The target is an AraC effector-binding domain-containing protein from Bacillales, and the sequence used here may be just one domain of it.

Target sequence: MQLLERDGKVDKKQEVVMKRVEAMHMITYTSHGTVEDIPSLFEMFSSLLDSRAKSLLYGPQTLLWNVSGSKEQVFEFEAGYAVKSDTFKLPEHLQYRSLPSETMATLLFRSDSMYSETACLDLAEWIEQHGYLIRSDQPGRETYVPLSGEPGICLIEIQIPIVNEEERV

The site lies where a helix meets a set of strands. The strands supply the aromatic and aliphatic side chains of W65, F77, I158 and I160, along with the acidic E142, and a loop adds F75. The helix displays L121 and A124 among the acidic E117, D122, E125 and E128. The binder is an 87-residue minibinder that meets this surface with its first and third helices.

Starting binder sequence: MEIFRLVDFFLKRRFSRAEHLFEKYGGDDPEAKEMFEEFKEAFEEIIRDDNMSKEELREALEELEKLFERFVRFLRQKNKFLRRARR

In silico complex, binder last:
Amino acid sequence: MQLLERDGKVDKKQEVVMKRVEAMHMITYTSHGTVEDIPSLFEMFSSLLDSRAKSLLYGPQTLLWNVSGSKEQVFEFEAGYAVKSDTFKLPEHLQYRSLPSETMATLLFRSDSMYSETACLDLAEWIEQHGYLIRSDQPGRETYVPLSGEPGICLIEIQIPIVNEEERV
Amino acid sequence: MEIFRLVDFFLKRRFSRAEHLFEKYGGDDPEAKEMFEEFKEAFEEIIRDDNMSKEELREALEELEKLFERFVRFLRQKNKFLRRARR
Repeated sequence: MQLLERDGKVDKKQEVVMKRVEAMHMITYTSHGTVEDIPSLFEMFSSLLDSRAKSLLYGPQTLLWNVSGSKEQVFEFEAGYAVKSDTFKLPEHLQYRSLPSETMATLLFRSDSMYSETACLDLAEWIEQHGYLIRSDQPGRETYVPLSGEPGICLIEIQIPIVNEEERV
Repeated sequence: MEIFRLVDFFLKRRFSRAEHLFEKYGGDDPEAKEMFEEFKEAFEEIIRDDNMSKEELREALEELEKLFERFVRFLRQKNKFLRRARR
């Protein structure tokens, strides 16, 4: 992710999309760090697996984080990938993580655009206005998908787990 | 209000980004320092005030966004020039 490479253009307004994400198993590496440490997390992850183990990974680079908690806890990240099999022995510092099916409120944007805090406020307001609650016992997710033909640029998707408040009334 | 926890998370990530950019690319440039400090003051004002209305928060976030964009644009121009000159 190369935010320094942006030319200063103002981003177009992003739309919130609700979608269902299927249950999956992941292999993750956990660290405390800043946003600038995220590429290092994926480099560390890649260095810990041999090529056979890497062949069992699928889907995009994924970051998991705590949508709630103390100021210090907002910088706890797990970085990893979905995995086809969870039966092989993992090297030290990697773990399997099971994620349930979730309904997600999502924002999608390019890595060379700046997602704004106002877009994040819009996401939070969307969730409230549509009668959902943020599911605080599950992680938020951020995925990175390379864009074909645009080196160093990816699509970033922020995914916030939600539950329908109406089911509790 | 639970929506502020989500915004608070993204604000802190943005601030961490600004700190990193300043440390890596700001050097001793006094204009870069002034822009970073202006951004930092705006950020701190938001996280200190638990009593902002939604309208006040939106306005503060818009201002923060403008300050960050100006800061990043300045650093990119500075670094493109320096890289081209090759020192």

All structures and binding outcomes here are computed predictions, with no affinity measurements behind them. Each variant is made from, and compared with, the best design so far, called the baseline.

The first replacement is F9→Y in binder helix 1, where the phenylalanine rests against target W65 and V74. It is predicted to be tolerated, with no real gain, so the baseline stays. The tyrosine still lies on W65 and touches target F75 in place of V74. A ring of nearly the same size probably does the same job, with the hydroxyl adding little.

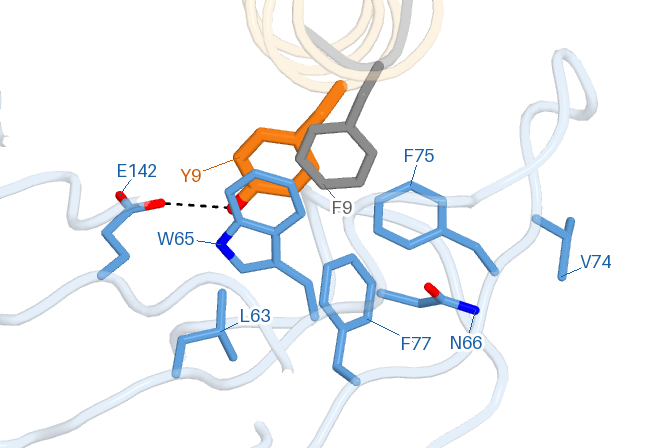
F9→Y is shown near target W65, V74, F75 and F77, with the old side chain gray, the new one orange and target residues blue. Each close-up shows one of several predicted models, with close polar atoms joined by dashes; some don't hold up in repeat predictions, and the text doesn't count them.

In helix 3, R58→H replaces an arginine that lies across target L121 and forms salt bridges with D122 and E125. The calculation disfavors it, and R58 is kept. The variant cannot be placed reliably on the target, so its contacts are unknown. Histidine is shorter and mostly uncharged, and would presumably struggle to pair with those carboxylates.

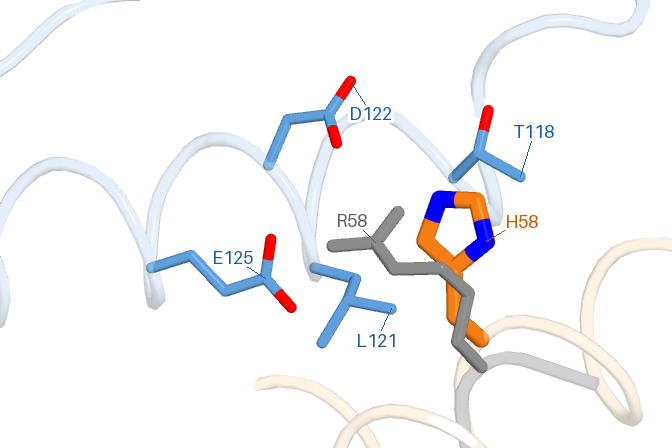
R58→H is shown with target T118, L121, D122 and E125.

Next door, L57→M changes a binder leucine that only grazes target L121. Predicted binding is essentially unchanged, and the leucine stays. Methionine settles more fully against L121, and binder R5 picks up target V67. One hydrophobic side chain seems able to stand in for the other, without the added contact bringing an advantage.

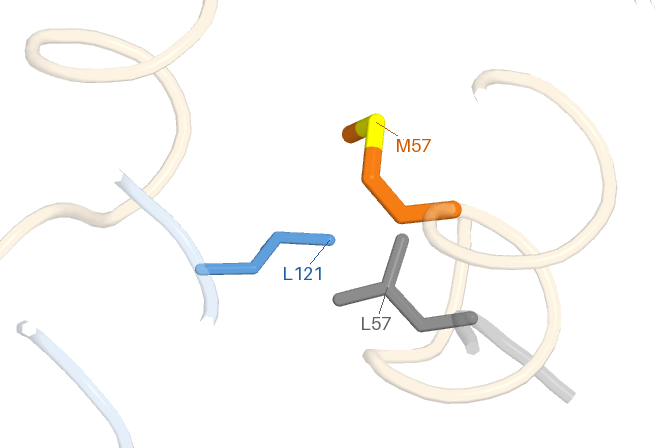
L57→M is shown beside target L121.

R17→H alters a helix 1 arginine that forms a salt bridge with target E36. This replacement is predicted to improve binding, and the variant becomes the baseline. The histidine hydrogen-bonds to E36 and sits against both that residue and target V35. A compact ring that combines packing with a polar contact may suit this spot better than a long, flexible charged chain.

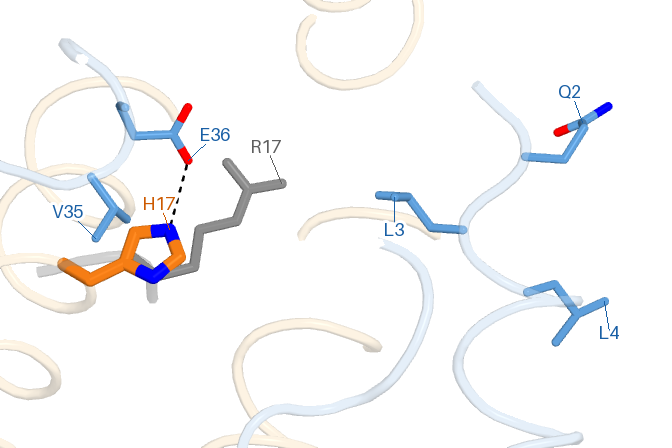
R17→H is shown with target V35 and E36 and the target's N-terminal Q2, L3 and L4.

One turn back along binder helix 1, R14→Y replaces an arginine that hydrogen-bonds to the backbone of target Y115 and lies along target E117, with which it forms a salt bridge. The replacement is predicted to be severely damaging, so the baseline keeps R14. The calculation finds no trustworthy placement for this variant, leaving the tyrosine's contacts unknown. A neutral, rigid ring cannot supply the charge pairing with E117 and may also miss the backbone hydrogen bond, which would plausibly account for the loss.

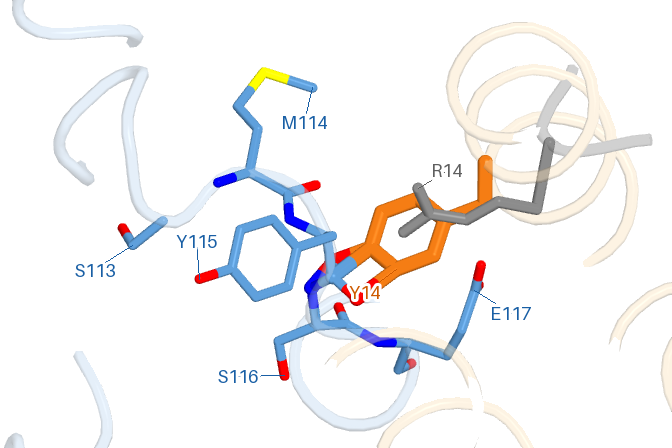
R14→Y is shown with target S113, M114, Y115, S116 and E117.

With H17 in place, E2→Q removes the charge from a glutamate in the binder's N-terminal loop that touches target I134. The variant outperforms the baseline in silico by a wide margin and is carried forward. Q2 itself makes no persistent contact, but the binder shifts. Its M1 takes over at I134, its I3 regains target L121, and its L6 reaches target V67. Meanwhile binder L6, F10 and L11 let go of target I160, Y115 and E117, respectively. Shedding a negative charge near an acidic surface may help, as may the new seating, though the contacts alone do not explain so large a gain.

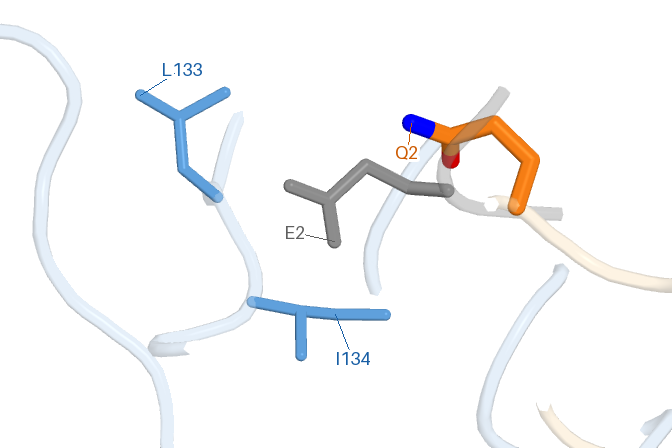
E2→Q is shown next to target L133 and I134.

At the other end of the binder, R86→L replaces a loop arginine that has no lasting contact with the target. The calculation finds little difference, so the baseline remains E2→Q/R17→H. The leucine reaches target L3, binder Q2 replaces M1 against target I134, and binder L6 returns to target I160. A hydrophobic contact made from a probably mobile tail appears to be worth little.

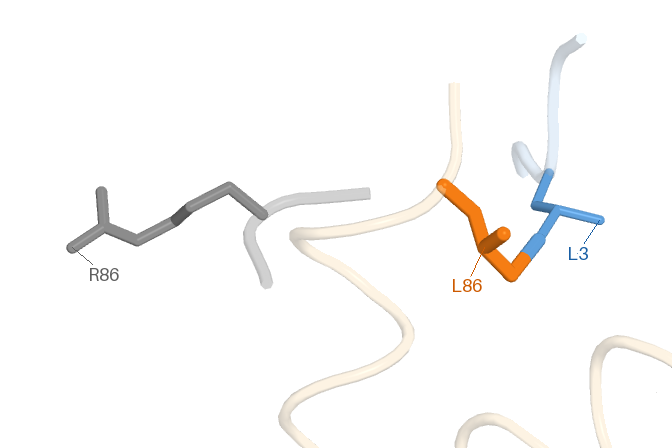
R86→L is shown near target L3, with the old binder superimposed on the new pose.

K12→G strips the side chain from a helix 1 lysine that leans on target F75. It is computed to be strongly unfavorable and is dropped. Glycine holds no stable contact, and the binder moves. Its F10 leaves target S116 and E117, while new contacts appear, including a salt bridge from binder D50 to target K71. The cost plausibly comes both from lost packing on F75 and from glycine's tendency to destabilize a helix.

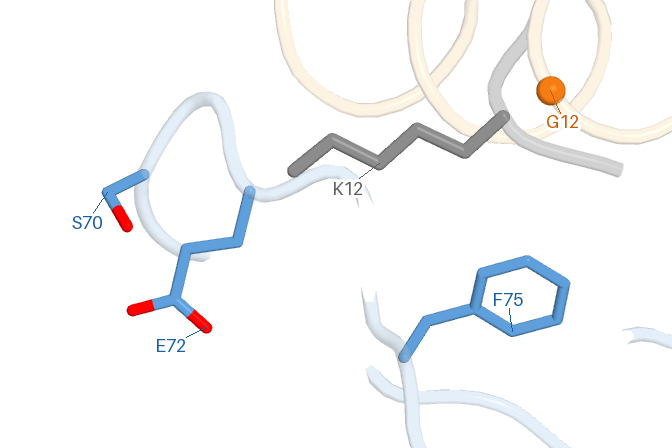
K12→G is shown with target S70, E72 and F75.

In helix 3, E65→G removes a glutamate that, in the current baseline, rests on target Y115 and hydrogen-bonds to T118. The replacement is predicted to impair binding severely, so E65 stays. Glycine only brushes target M114 and E117, and in the altered pose binder L6 loses target V67 and binder F9 loses target F77. The missing hydrogen bond, the missing packing and a more flexible helix could all contribute, and this variant does not separate them.

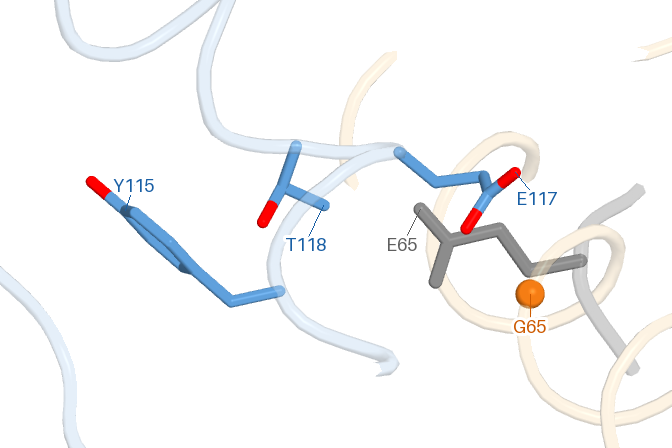
E65→G is shown with target Y115, E117 and T118.

L57→Q revisits the binder leucine, which in this baseline sits squarely against target L121. The calculation heavily disfavors the variant, and it is set aside. Glutamine makes only glancing contact with L121, and binder I3 loses that residue too. Since methionine is tolerated here, albeit in the starting design, the likely problem is a polar amide in a hydrophobic cluster rather than the loss of leucine's exact shape.

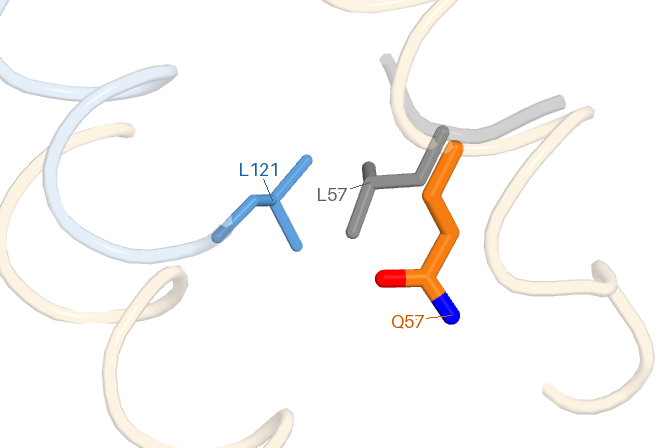
L57→Q is shown beside target L121.

K12→Y puts an aromatic ring in place of the binder lysine that lies on target F75. This variant underperforms in silico, though less badly than the glycine, and is not kept. Tyrosine retains F75 and spreads over target K71, E72 and Q73. The binder shifts, with its I3 moving from target L121 to I127 and I134, and its L6 trading target V67 for I160. The ring may win its loop contacts at the expense of the fit elsewhere. Taken with the glycine result, this suggests that the position suits a long, slender side chain.

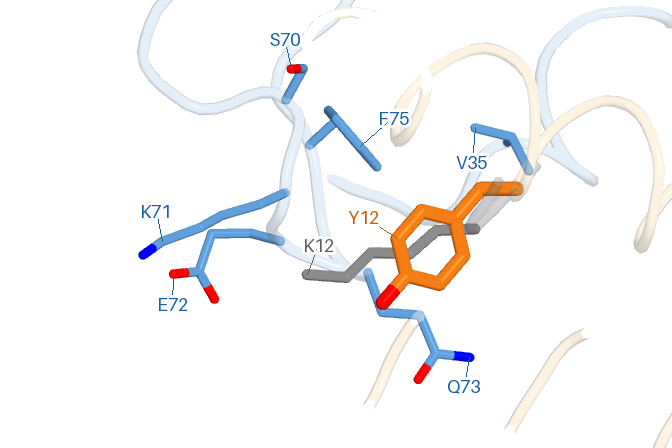
K12→Y is shown with target K71, E72, Q73 and F75.

F9→W enlarges the binder ring that now nestles among target W65, F75 and F77. It is predicted to be highly damaging, and the baseline holds. Tryptophan keeps these aromatic partners and even adds a hydrogen bond to target E142, but the pose changes, separating binder L6 from target V67 and binder R14 from target Y115. Given that tyrosine is tolerated in the starting design, the indole is probably too bulky to fit without displacing the helix.

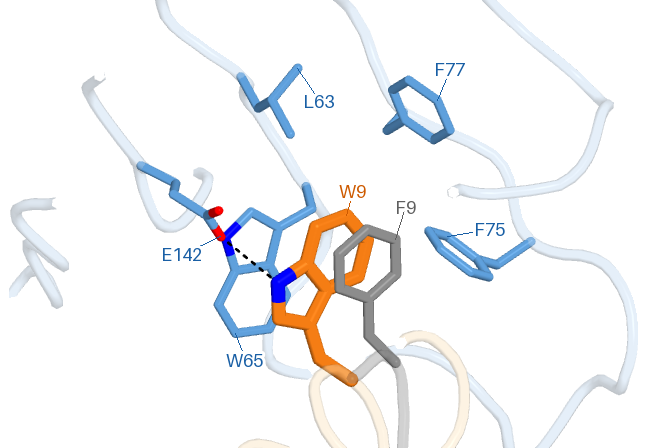
F9→W is shown among target L63, W65, F75, F77 and E142.

At the same position, F9→E exchanges the ring that contacts target W65, F75 and F77 for a carboxylate. The result is computed to be very unfavorable, and F9 is retained. Glutamate still touches W65 but turns toward target G69 and hydrogen-bonds to the backbone of S70, abandoning F75 and F77. As the binder shifts, its F10 also loses target S116 and E117. A new hydrogen bond apparently cannot repay the loss of aromatic packing and the cost of bringing a charge into this patch.

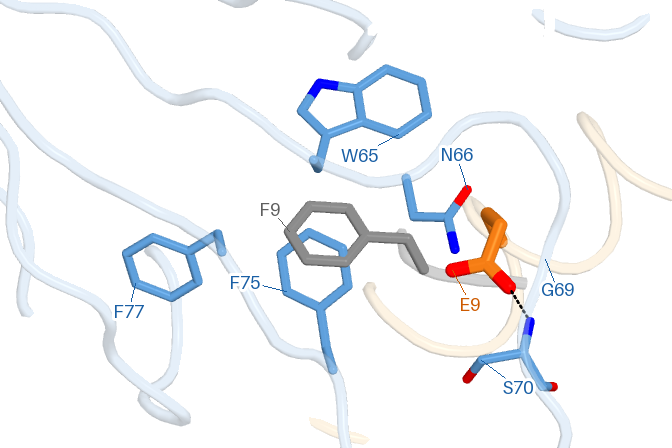
F9→E is shown with target W65, G69, S70, F75 and F77.

Near the start of helix 1, I3→A trims an isoleucine that covers target L121 and A124. The replacement is predicted to impair binding and is not adopted. Alanine reaches only A124. The binder's N-terminus resettles, with Q2 hydrogen-bonding to the backbone of target Y132 and I134, while binder R5 and L6 come away from target S68 and V67. A methyl group is probably too small to span this hydrophobic face of the target helix.

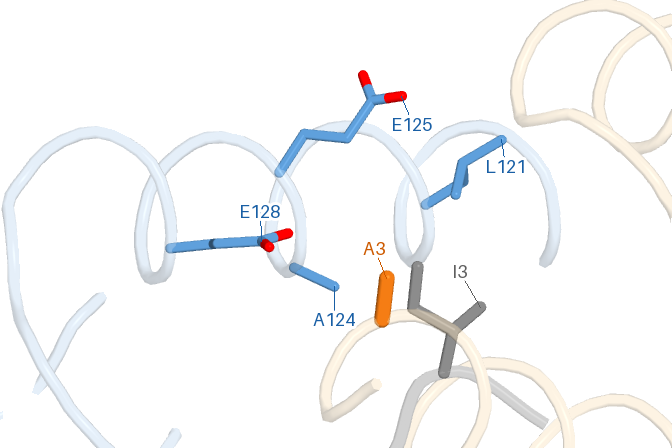
I3→A is shown with target L121, A124, E125 and E128.

F68→L swaps a helix 3 phenylalanine, which lies against target Y115, for an aliphatic side chain. In silico the variant falls far short of the baseline, so F68 stays. Leucine contacts target M114 instead, and the repositioned binder loses the contacts of its I3 with target L121 and its L6 with target I134. Hydrophobicity alone seems insufficient here, and the reach and flat face of the ring may be what engages Y115.

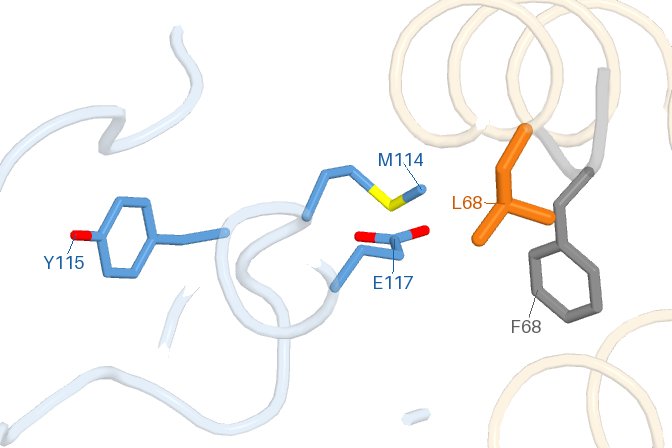
F68→L is shown with target M114, Y115 and E117.

The best design overall is E2→Q/R17→H. It is predicted to bind far better than the starting design, and its interface is modelled with confidence.

Final binder sequence: MQIFRLVDFFLKRRFSHAEHLFEKYGGDDPEAKEMFEEFKEAFEEIIRDDNMSKEELREALEELEKLFERFVRFLRQKNKFLRRARR

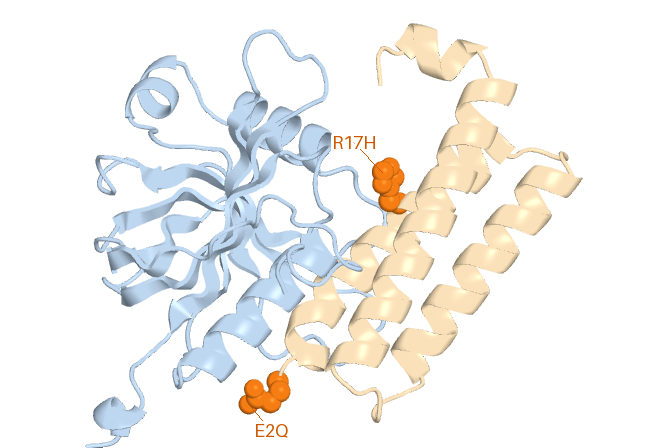
The whole final complex is shown with the target pale blue, the binder pale orange and the side chains from E2→Q/R17→H as orange spheres.

The predictions favor a binder that lays hydrophobic side chains along the middle of this site and meets the surrounding acids with positive charges. On helix 1, position 9 prefers a ring the size of phenylalanine or tyrosine against the target's W65, F75 and F77 patch. Position 3 does better with isoleucine than alanine over target L121 and A124, and position 12 does better with lysine than glycine or tyrosine beside target F75. On helix 3, the calculation favors leucine or methionine at 57 against target L121, arginine at 58 for target D122 and E125, glutamate at 65 for target Y115 and T118, and phenylalanine at 68 against Y115.

In the final model, binder L6, V7 and F10 complete the hydrophobic face, while binder R13, R14 and K54 pair with target E142, E117 and E128, respectively. Glutamine is favored over glutamate at binder position 2, and histidine over arginine at 17, although neither holds a steady target contact in that model. The predictions argue against glycine in the contacting helices, polar groups at 9 or 57, an oversized ring at 9, and giving up the arginines at 14 or 58. They also caution against judging a replacement by its own new contacts, since these can come with losses elsewhere along the interface.